A surface that joins helix to strand poses a mixed chemical problem: a partner must cover nonpolar side chains while also satisfying the charges and backbone groups from which it displaces water. Such a site on a phage-related protein from Serratia was the target of a helical minibinder of 63 residues. All structures and outcomes described here came from computation, not from experiment.

The target sequence was: MILNINKAVNTLLSNFSISTTPLAQGQGLNERLFCEGTTSEQSYANMNLRPQGNYSIDFVLVNGTEKDKNSFMIRFSEIIEYFQVEVPHVFRNDFIIVDWIISNQDTHQDKTTGTCTGVFTLNISVIAK

The binder began as: PWEKERAKQREIKMLKARLIALDKQREYIKEDGLSGRDEQTLLDNVAKMKRKTRARLKELENA

This is the structural model for those sequences.
Amino acid sequence: MILNINKAVNTLLSNFSISTTPLAQGQGLNERLFCEGTTSEQSYANMNLRPQGNYSIDFVLVNGTEKDKNSFMIRFSEIIEYFQVEVPHVFRNDFIIVDWIISNQDTHQDKTTGTCTGVFTLNISVIAK
Amino acid sequence: PWEKERAKQREIKMLKARLIALDKQREYIKEDGLSGRDEQTLLDNVAKMKRKTRARLKELENA
């Protein structure tokens, strides 16, 4: 089950031009969107005794220095909207989705570097197909 | 004040996107070939999530 969660997460991330380049690039801003971590628990849906996997999947969006905070907020919102729409499409390949929600949205701009960071969590409950 | 309004508008957009996703999820549940009871349980949960989403959306649009 966890390997199929990672597959679905990678599929979500692959729909963006996600930079995996080194942290330091000479020109331009590097946008990075990545999964920081996944926590999981298991419960039972009492109807039919099927195990349900409950996952909290943390995502981080980082842009480089010199990004305007407002432009970052627009981009952050676009990414969250895309995730909201795409979760049922992506996760159904290996799962029966019980529910999902995006939560814990927060943003920060480092005063020294100007780097903007946004975080959000995908909470998703699934049953294996 | 502008930050509060921008944040409100972003949540409204996200909730509208969530309603679209929930409609897709409803169609996927119907395609999955589950037992009628399991299917109805999942469809009822989608309906519950849609009601919560619409309620929050209405709250924000009226604020």
């Amino acid at each position: 089950m966890i390997l199929n969660i990672n597959k679905a997460v990678n599929t979500l991330l692959s729909n963006f031009s996600i930079s995996t380049t080194p942290l330091a690039q000479g020109q331009g801003l590097n946008e990075r969107l990545f999964c920081e971590g996944t926590t999981s628990e298991q419960s039972y849906a009492n109807m039919n005794l099927r195990p349900q996997g409950n996952y909290s999947i943390d995502f981080v969006l980082v842009n480089g220095t010199e990004k305007d905070k407002n432009s970052f907020m627009i981009r952050f919102s676009e990414i969250i909207e895309y995730f909201q729409v795409e979760v049922p499409h992506v996760f159904r390949n290996d799962f029966i989705i019980v529910d999902w929600i995006i939560s814990n949205q927060d943003t920060h701009q480092d005063k020294t570097t100007g780097t903007c960071t946004g975080v959000f969590t995908l909470n998703i409950s699934v049953i294996a197909k | 004040p502008w930050e509060k309004e921008r944040a409100k508008q972003r949540e409204i957009k996200m909730l509208k996107a969530r309603l679209i996703a929930l409609d897709k999820q409803r169609e996927y549940i119907k395609e999955d070939g589950l037992s009628g009871r399991d299917e109805q349980t999942l469809l009822d949960n989608v309906a519950k999530m849609k009601r919560k989403t619409r309620a929050r959306l209405k709250e924000l649009e009226n604020a």

Each step altered the parent, meaning the best design up to that point. In the first, predicted binding went down with p.Arg10His. Arg10, in the binder's first helix, had lain against target Met73 and Ser77. Histidine stayed against target Ser77 and hydrogen-bonded to it and to Gln105, but left Met73. The new polar contacts apparently did not repay the loss of arginine's reach.

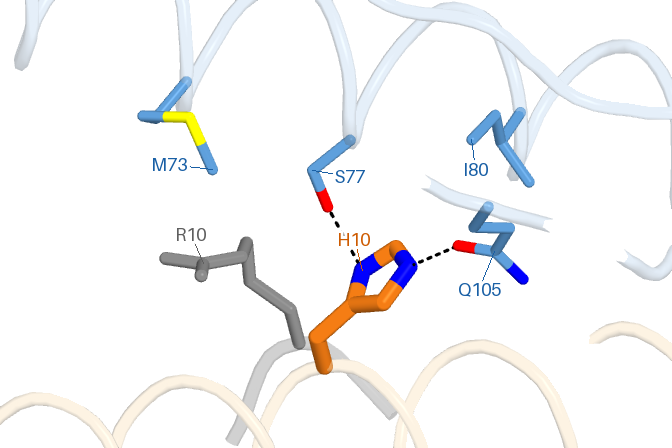
The p.Arg10His change is shown with target Met73, Ser77, Ile80 and Gln105, the old side chain in gray, the new one in orange and target residues in blue. Throughout, dashed lines are the polar contacts of just the one model drawn; the text counts only contacts that most of the models share.

With p.Leu22Phe and p.Gln25Leu installed, the design was predicted to be an inferior binder. Leu22 had rested on target Trp100, whereas phenylalanine found no lasting partner. Leucine at binder position 25 still touched target Ile97, but could not reproduce glutamine's hydrogen bond to that residue's backbone, and it also lost Trp100. Uncovering this indole ring may have been costly, although the step did not separate the changes.

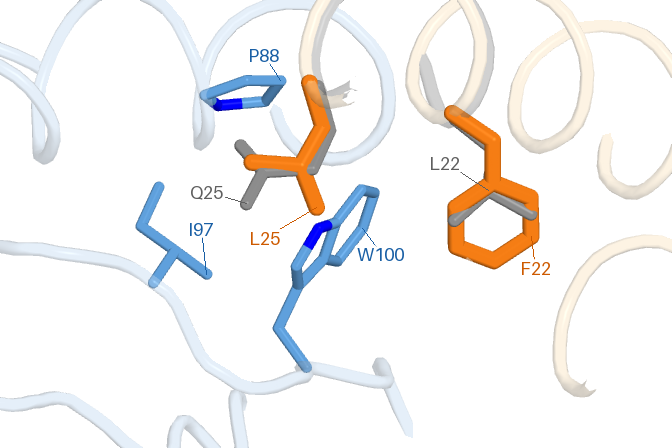
The p.Leu22Phe and p.Gln25Leu changes are shown with target Pro88, Ile97 and Trp100.

Modelled affinity after p.Lys13Thr was reduced. Lys13 had lain along target Glu81 and formed a salt bridge with it, while the short, neutral threonine scarcely reached it. Binder Arg18 also lost contact with target Gln84. The missing charge pair was one possible cause, and the poor fit of a β-branched residue in a helix was another.

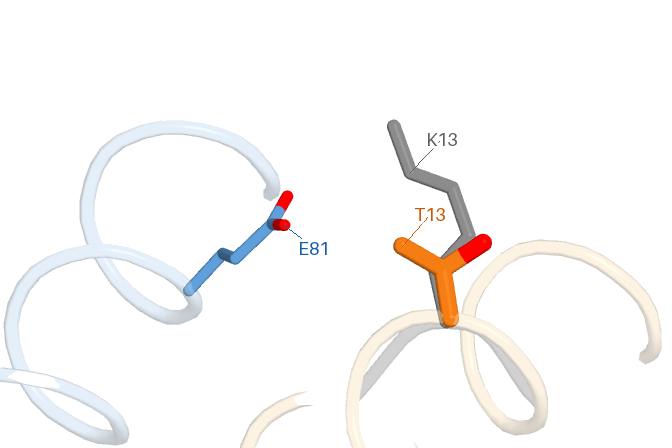
The p.Lys13Thr change is shown beside target Glu81.

Predicted binding stayed put with p.Arg6Asp. Arg6, near the start of the first helix, had hydrogen-bonded to target Asn70, and aspartate made no persistent contact. Tolerance of a charge reversal suggested that this bond contributed little, as is common where water can substitute. Like every variant that merely tied with its parent, this one was not carried forward.

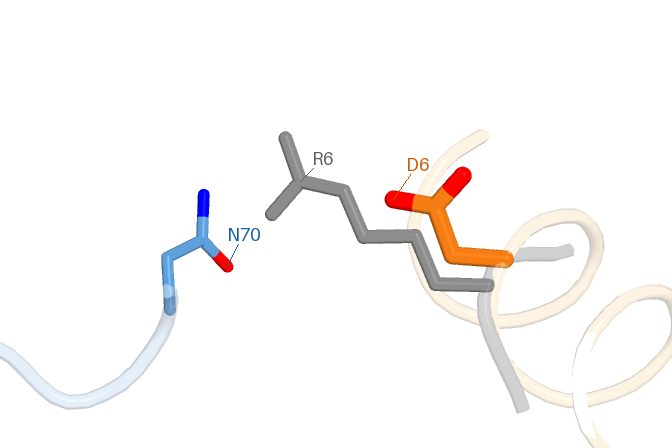
The p.Arg6Asp change is shown beside target Asn70.

Carrying p.Arg18Ile and p.Asp32Glu, the design was computed to be an equivalent binder. Isoleucine kept arginine's contact with target Gln84 but gave up Ile101 and the hydrogen bond to the Trp100 backbone. Glutamate preserved aspartate's salt bridges to target Arg92 and Lys129. Either the lost contacts were dispensable, or the longer acid compensated for them.

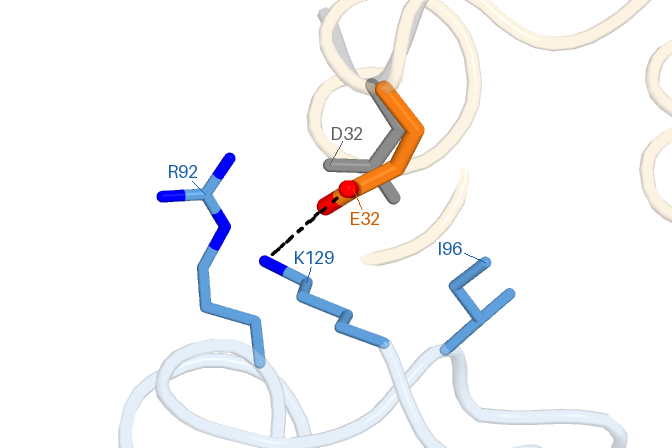
The p.Asp32Glu change is shown with target Arg92, Ile96 and Lys129.

Expected affinity after p.Asp32Tyr was sharply reduced. Asp32, at the end of the first helix, had paired with target Arg92 and Lys129. The variant could not be placed reliably on the target, so its contacts were unknown, but a bulky, neutral ring was presumably a poor replacement for a carboxylate among positive charges.

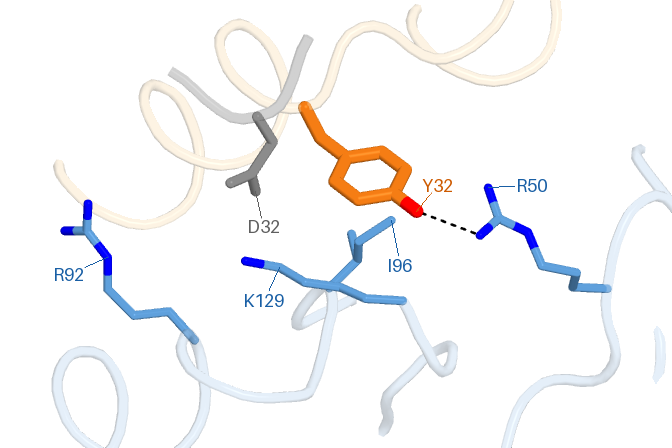
The p.Asp32Tyr change is shown with target Arg50, Arg92, Ile96 and Lys129.

Computed binding fell steeply with p.Asp32Glu and p.Leu42Phe together. In the parent, Asp32 had met the target's basic patch and Leu42, in the second helix, had rested on target Val98. No dependable arrangement of the new complex emerged. Because Glu32 had been tolerated in another pairing, crowding by phenylalanine against the target strand was the likelier explanation, though that change was not examined alone.

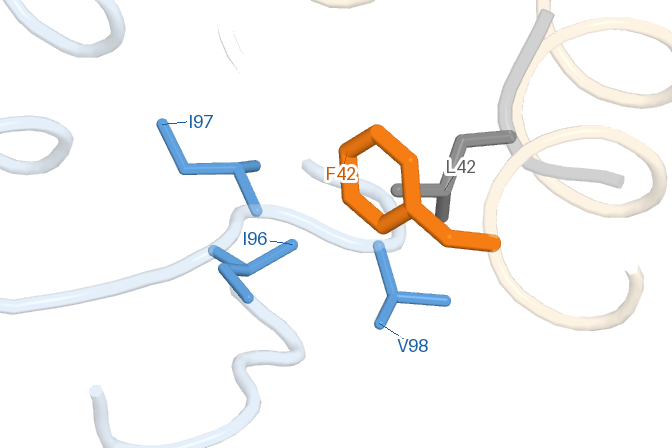
The p.Leu42Phe change is shown with target Ile96, Ile97 and Val98.

With p.Arg18Trp in place, the design was modelled as a weaker binder. Tryptophan retained contact with target Gln84 and Ile101 and leaned on Trp100, but lacked arginine's hydrogen bond to the Trp100 backbone. Since the isoleucine variant had also lacked that bond without a net penalty, the bulk and rigidity of the ring may have mattered as well.

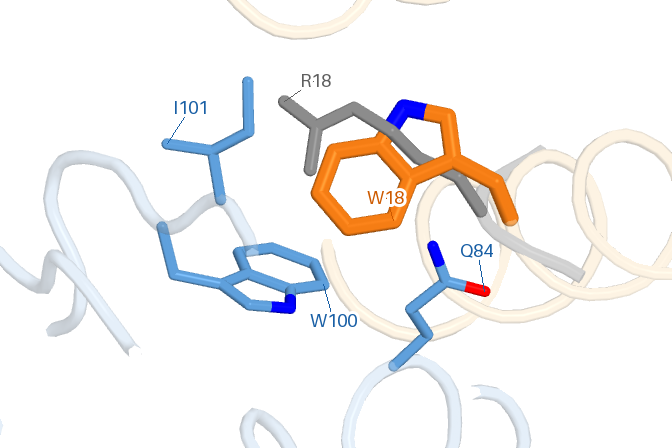
The p.Arg18Trp change is shown with target Gln84, Trp100 and Ile101.

Predicted affinity after p.Asp32Trp was greatly reduced. As with tyrosine, the calculation gave no trustworthy binding geometry. An indole could not supply the charge that aspartate had offered target Arg92 and Lys129, and the aromatic variants together implied a need for negative charge, modest size or both.

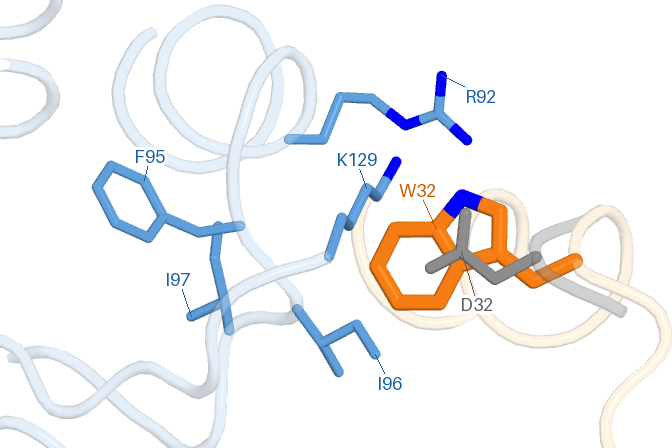
The p.Asp32Trp variant is overlaid on the parent's pose, with target Arg92, Phe95, Ile96, Ile97 and Lys129.

Modelled binding dropped markedly with p.Tyr28Gln. The binder's Tyr28 had nestled against Pro88, His89 and Arg92 in a helical part of the target, with a hydrogen bond to His89. The glutamine variant had no well-defined placement. An amide can form hydrogen bonds but lacks a broad aromatic face, and that face was probably what suited the proline, imidazole and arginine surfaces here.

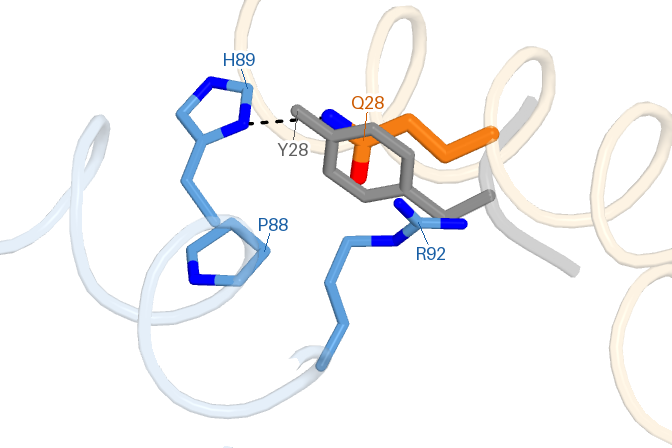
The p.Tyr28Gln change is shown with target Pro88, His89 and Arg92.

Bearing p.Lys13Gly, the design was predicted to bind about as well as the parent. Glycine gave up the salt bridge to target Glu81 and hardly met that residue at all. Loss of the charge pair therefore could not by itself explain the earlier threonine result, and the contacts at this position did not reveal why the variants differed.

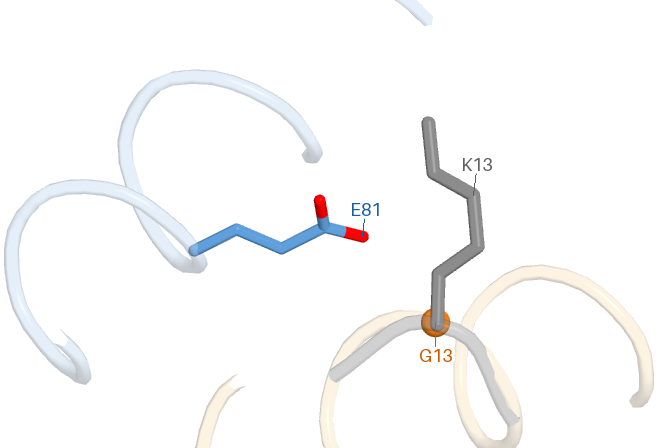
The p.Lys13Gly change is shown beside target Glu81.

Computed affinity after p.Arg6Glu and p.Gln25Leu was essentially unchanged. Glutamate only grazed target Asn70, arginine's former hydrogen-bond partner. Leucine again lost the bond to the backbone of target Ile97, but this time remained against both Ile97 and Trp100. This pointed to p.Leu22Phe as the more probable liability in the second step, without proving it.

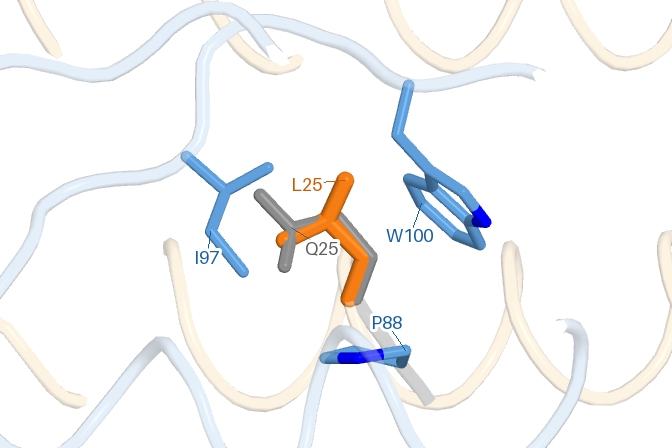
The p.Gln25Leu change is shown with target Pro88, Ile97 and Trp100.

Predicted binding went up with p.Met14Ile and p.Met49Gln. Met14 had touched target Ile80, whereas isoleucine spread across Ser77, Ile80 and Gln84, on successive turns of the target helix. In the binder's second helix, Met49 had only skimmed the target strand, and glutamine settled against its Asp99. A snugger helical fit and a more polar neighbour for the acid were both plausible benefits, and neither could be credited separately. The double variant became the parent.

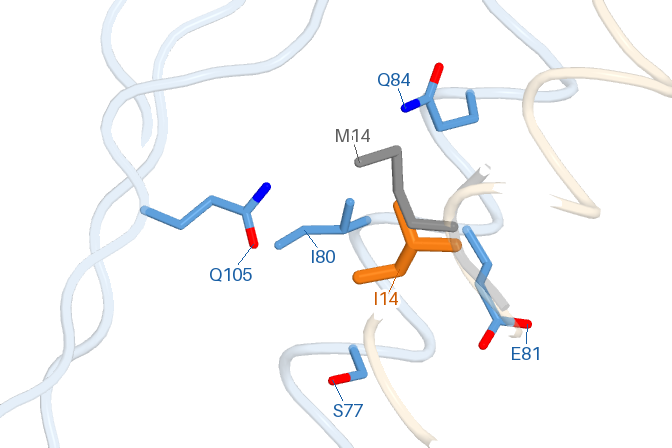
The p.Met14Ile change is shown with target Ser77, Ile80, Glu81, Gln84 and Gln105.

With p.Tyr28Glu added to this parent, the design was expected to be a poorer binder. Glutamate engaged target Arg92 through packing, a salt bridge and a backbone hydrogen bond, but abandoned tyrosine's contacts with Pro88 and His89. Even a complementary charge seemed unable to replace the coverage given by the ring.

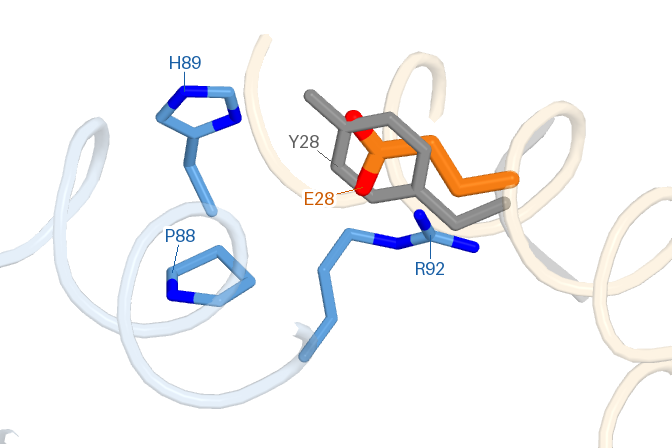
The p.Tyr28Glu change is shown with target Pro88, His89 and Arg92.

Modelled affinity after p.Arg18Asn and p.Lys24Ile was lower. Asparagine stayed against target Gln84 without arginine's bond to the Trp100 backbone. Lys24 had merely brushed target Val85, and isoleucine now met Pro88 and His89. Elsewhere, binder Asn45 lost its bond to the backbone of target Val98, and binder Lys13 lost its salt bridge. The new packing may not have offset a looser hold on the strand, but the effects of the changes remained entangled.

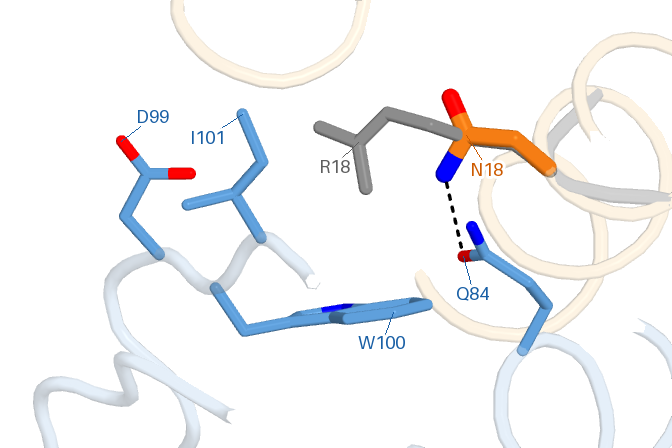
The p.Arg18Asn change is shown with target Gln84, Asp99, Trp100 and Ile101.

Computed binding held steady with p.Gln49His. Histidine lay against target Asp99, as glutamine had, and added a hydrogen bond to it, while binder Lys13 lost its salt bridge to target Glu81. The new bond may simply have replaced one to water, with little net gain.

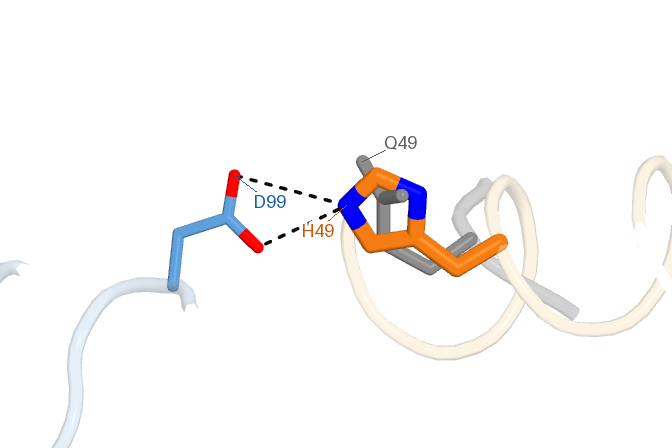
The p.Gln49His change is shown beside target Asp99.

With p.Ala21Gly installed, the design was predicted to be a far superior binder. Ala21 had pressed on target Pro88 and Trp100, and glycine made only glancing contact. Its neighbours in the binder, however, gained partners: Ala17 met target Gln84, Ile20 met target Val85, and Lys24 formed a salt bridge with target Glu86. Binder Lys13 let go of target Glu81, and binder Gln25 no longer packed against target Ile97. Glycine usually costs a helix some stability, but removing the methyl group probably let this one seat more favourably. The variant became the parent.

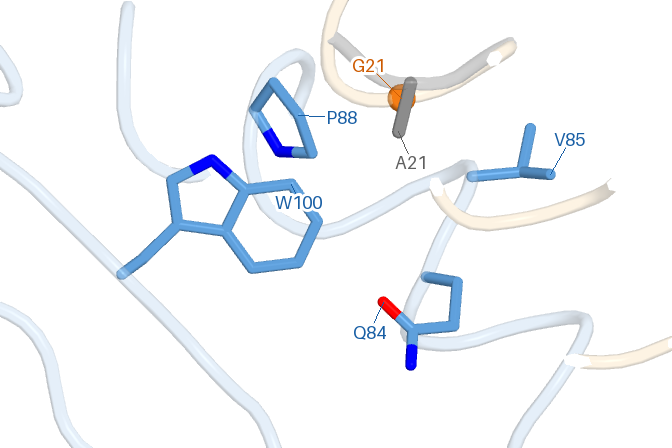
The p.Ala21Gly change is shown with target Gln84, Val85, Pro88 and Trp100.

Expected affinity after p.Gln25Thr was about the same. In this parent, Gln25 had hydrogen-bonded to target Trp100 and the Ile97 backbone, and the shorter threonine kept only the bond to Trp100. Among other shifts, binder Asp32 lost its salt bridge to target Arg92 and gained contact with Ile96. The contacts did not explain why the losses carried so little cost.

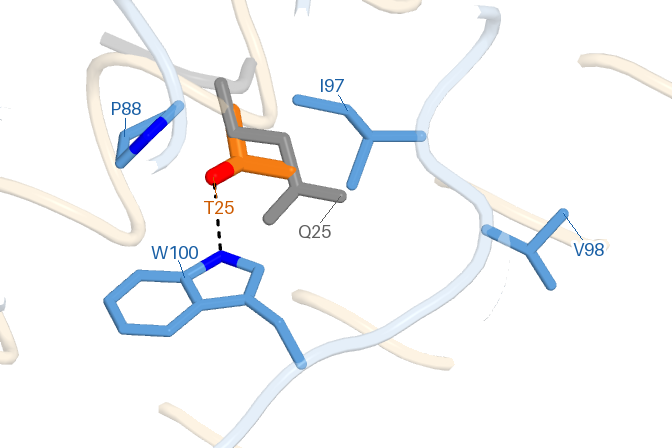
The p.Gln25Thr change is shown with target Pro88, Ile97, Val98 and Trp100.

Predicted binding stayed level with p.Gln25Asn and p.Asp32Glu. Asparagine preserved the bond to the backbone of target Ile97 and lay against Ile97 and Trp100, though without glutamine's hydrogen bond to the latter. Glutamate maintained the salt bridges to target Arg92 and Lys129 and also reached Ile96. Each change conserved a functional group while altering its reach, which probably accounted for the tolerance.

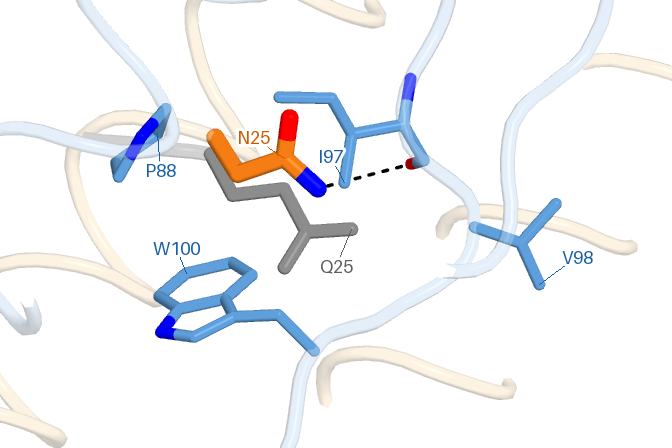
The p.Gln25Asn change is shown with target Pro88, Ile97, Val98 and Trp100.

The best design overall carried p.Met14Ile, p.Ala21Gly and p.Met49Gln. Its interface was modelled with confidence, and it was predicted to bind far better than the starting design.

Its sequence was: PWEKERAKQREIKILKARLIGLDKQREYIKEDGLSGRDEQTLLDNVAKQKRKTRARLKELENA

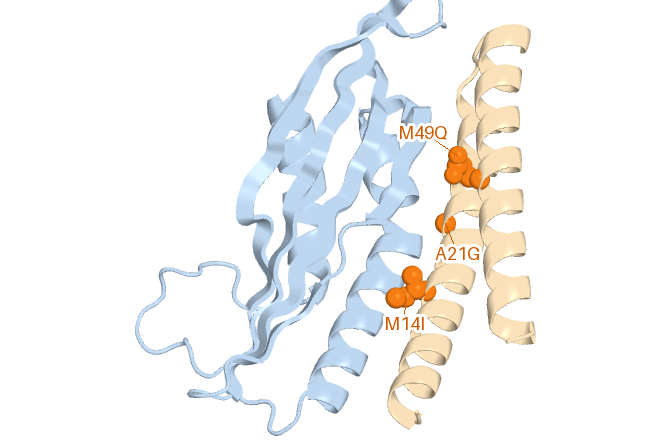
The whole final complex is shown with the target in pale blue, the binder in pale orange and the side chains that differ from the start as orange spheres.

For this target, the predictions favoured a binder with tyrosine at position 28, covering target Pro88, His89 and Arg92, and an acid at position 32, facing target Arg92 and Lys129. They strongly preferred glycine to alanine at binder position 21, apparently so that the surrounding helix could engage target Gln84, Val85 and Glu86. Along the target helix they favoured a long arginine at binder position 10 and isoleucine at 14, the latter assessed only together with glutamine at 49. The target strand was held by binder Arg18, Gln25 and Asn45 through hydrogen bonds to its backbone, and by binder Leu22, Leu34 and Leu42 through nonpolar contact. Binder positions 6 and 25 accepted varied side chains, and position 13 did not require its charge.

The predictions most strongly disfavoured aromatic residues at binder position 32 and glutamine at 28, and they also penalised glutamate at 28, histidine at 10, threonine at 13 and tryptophan at 18. Phenylalanine at 22 or 42, and asparagine at 18 with isoleucine at 24, were likewise best avoided, although that evidence came only from paired changes.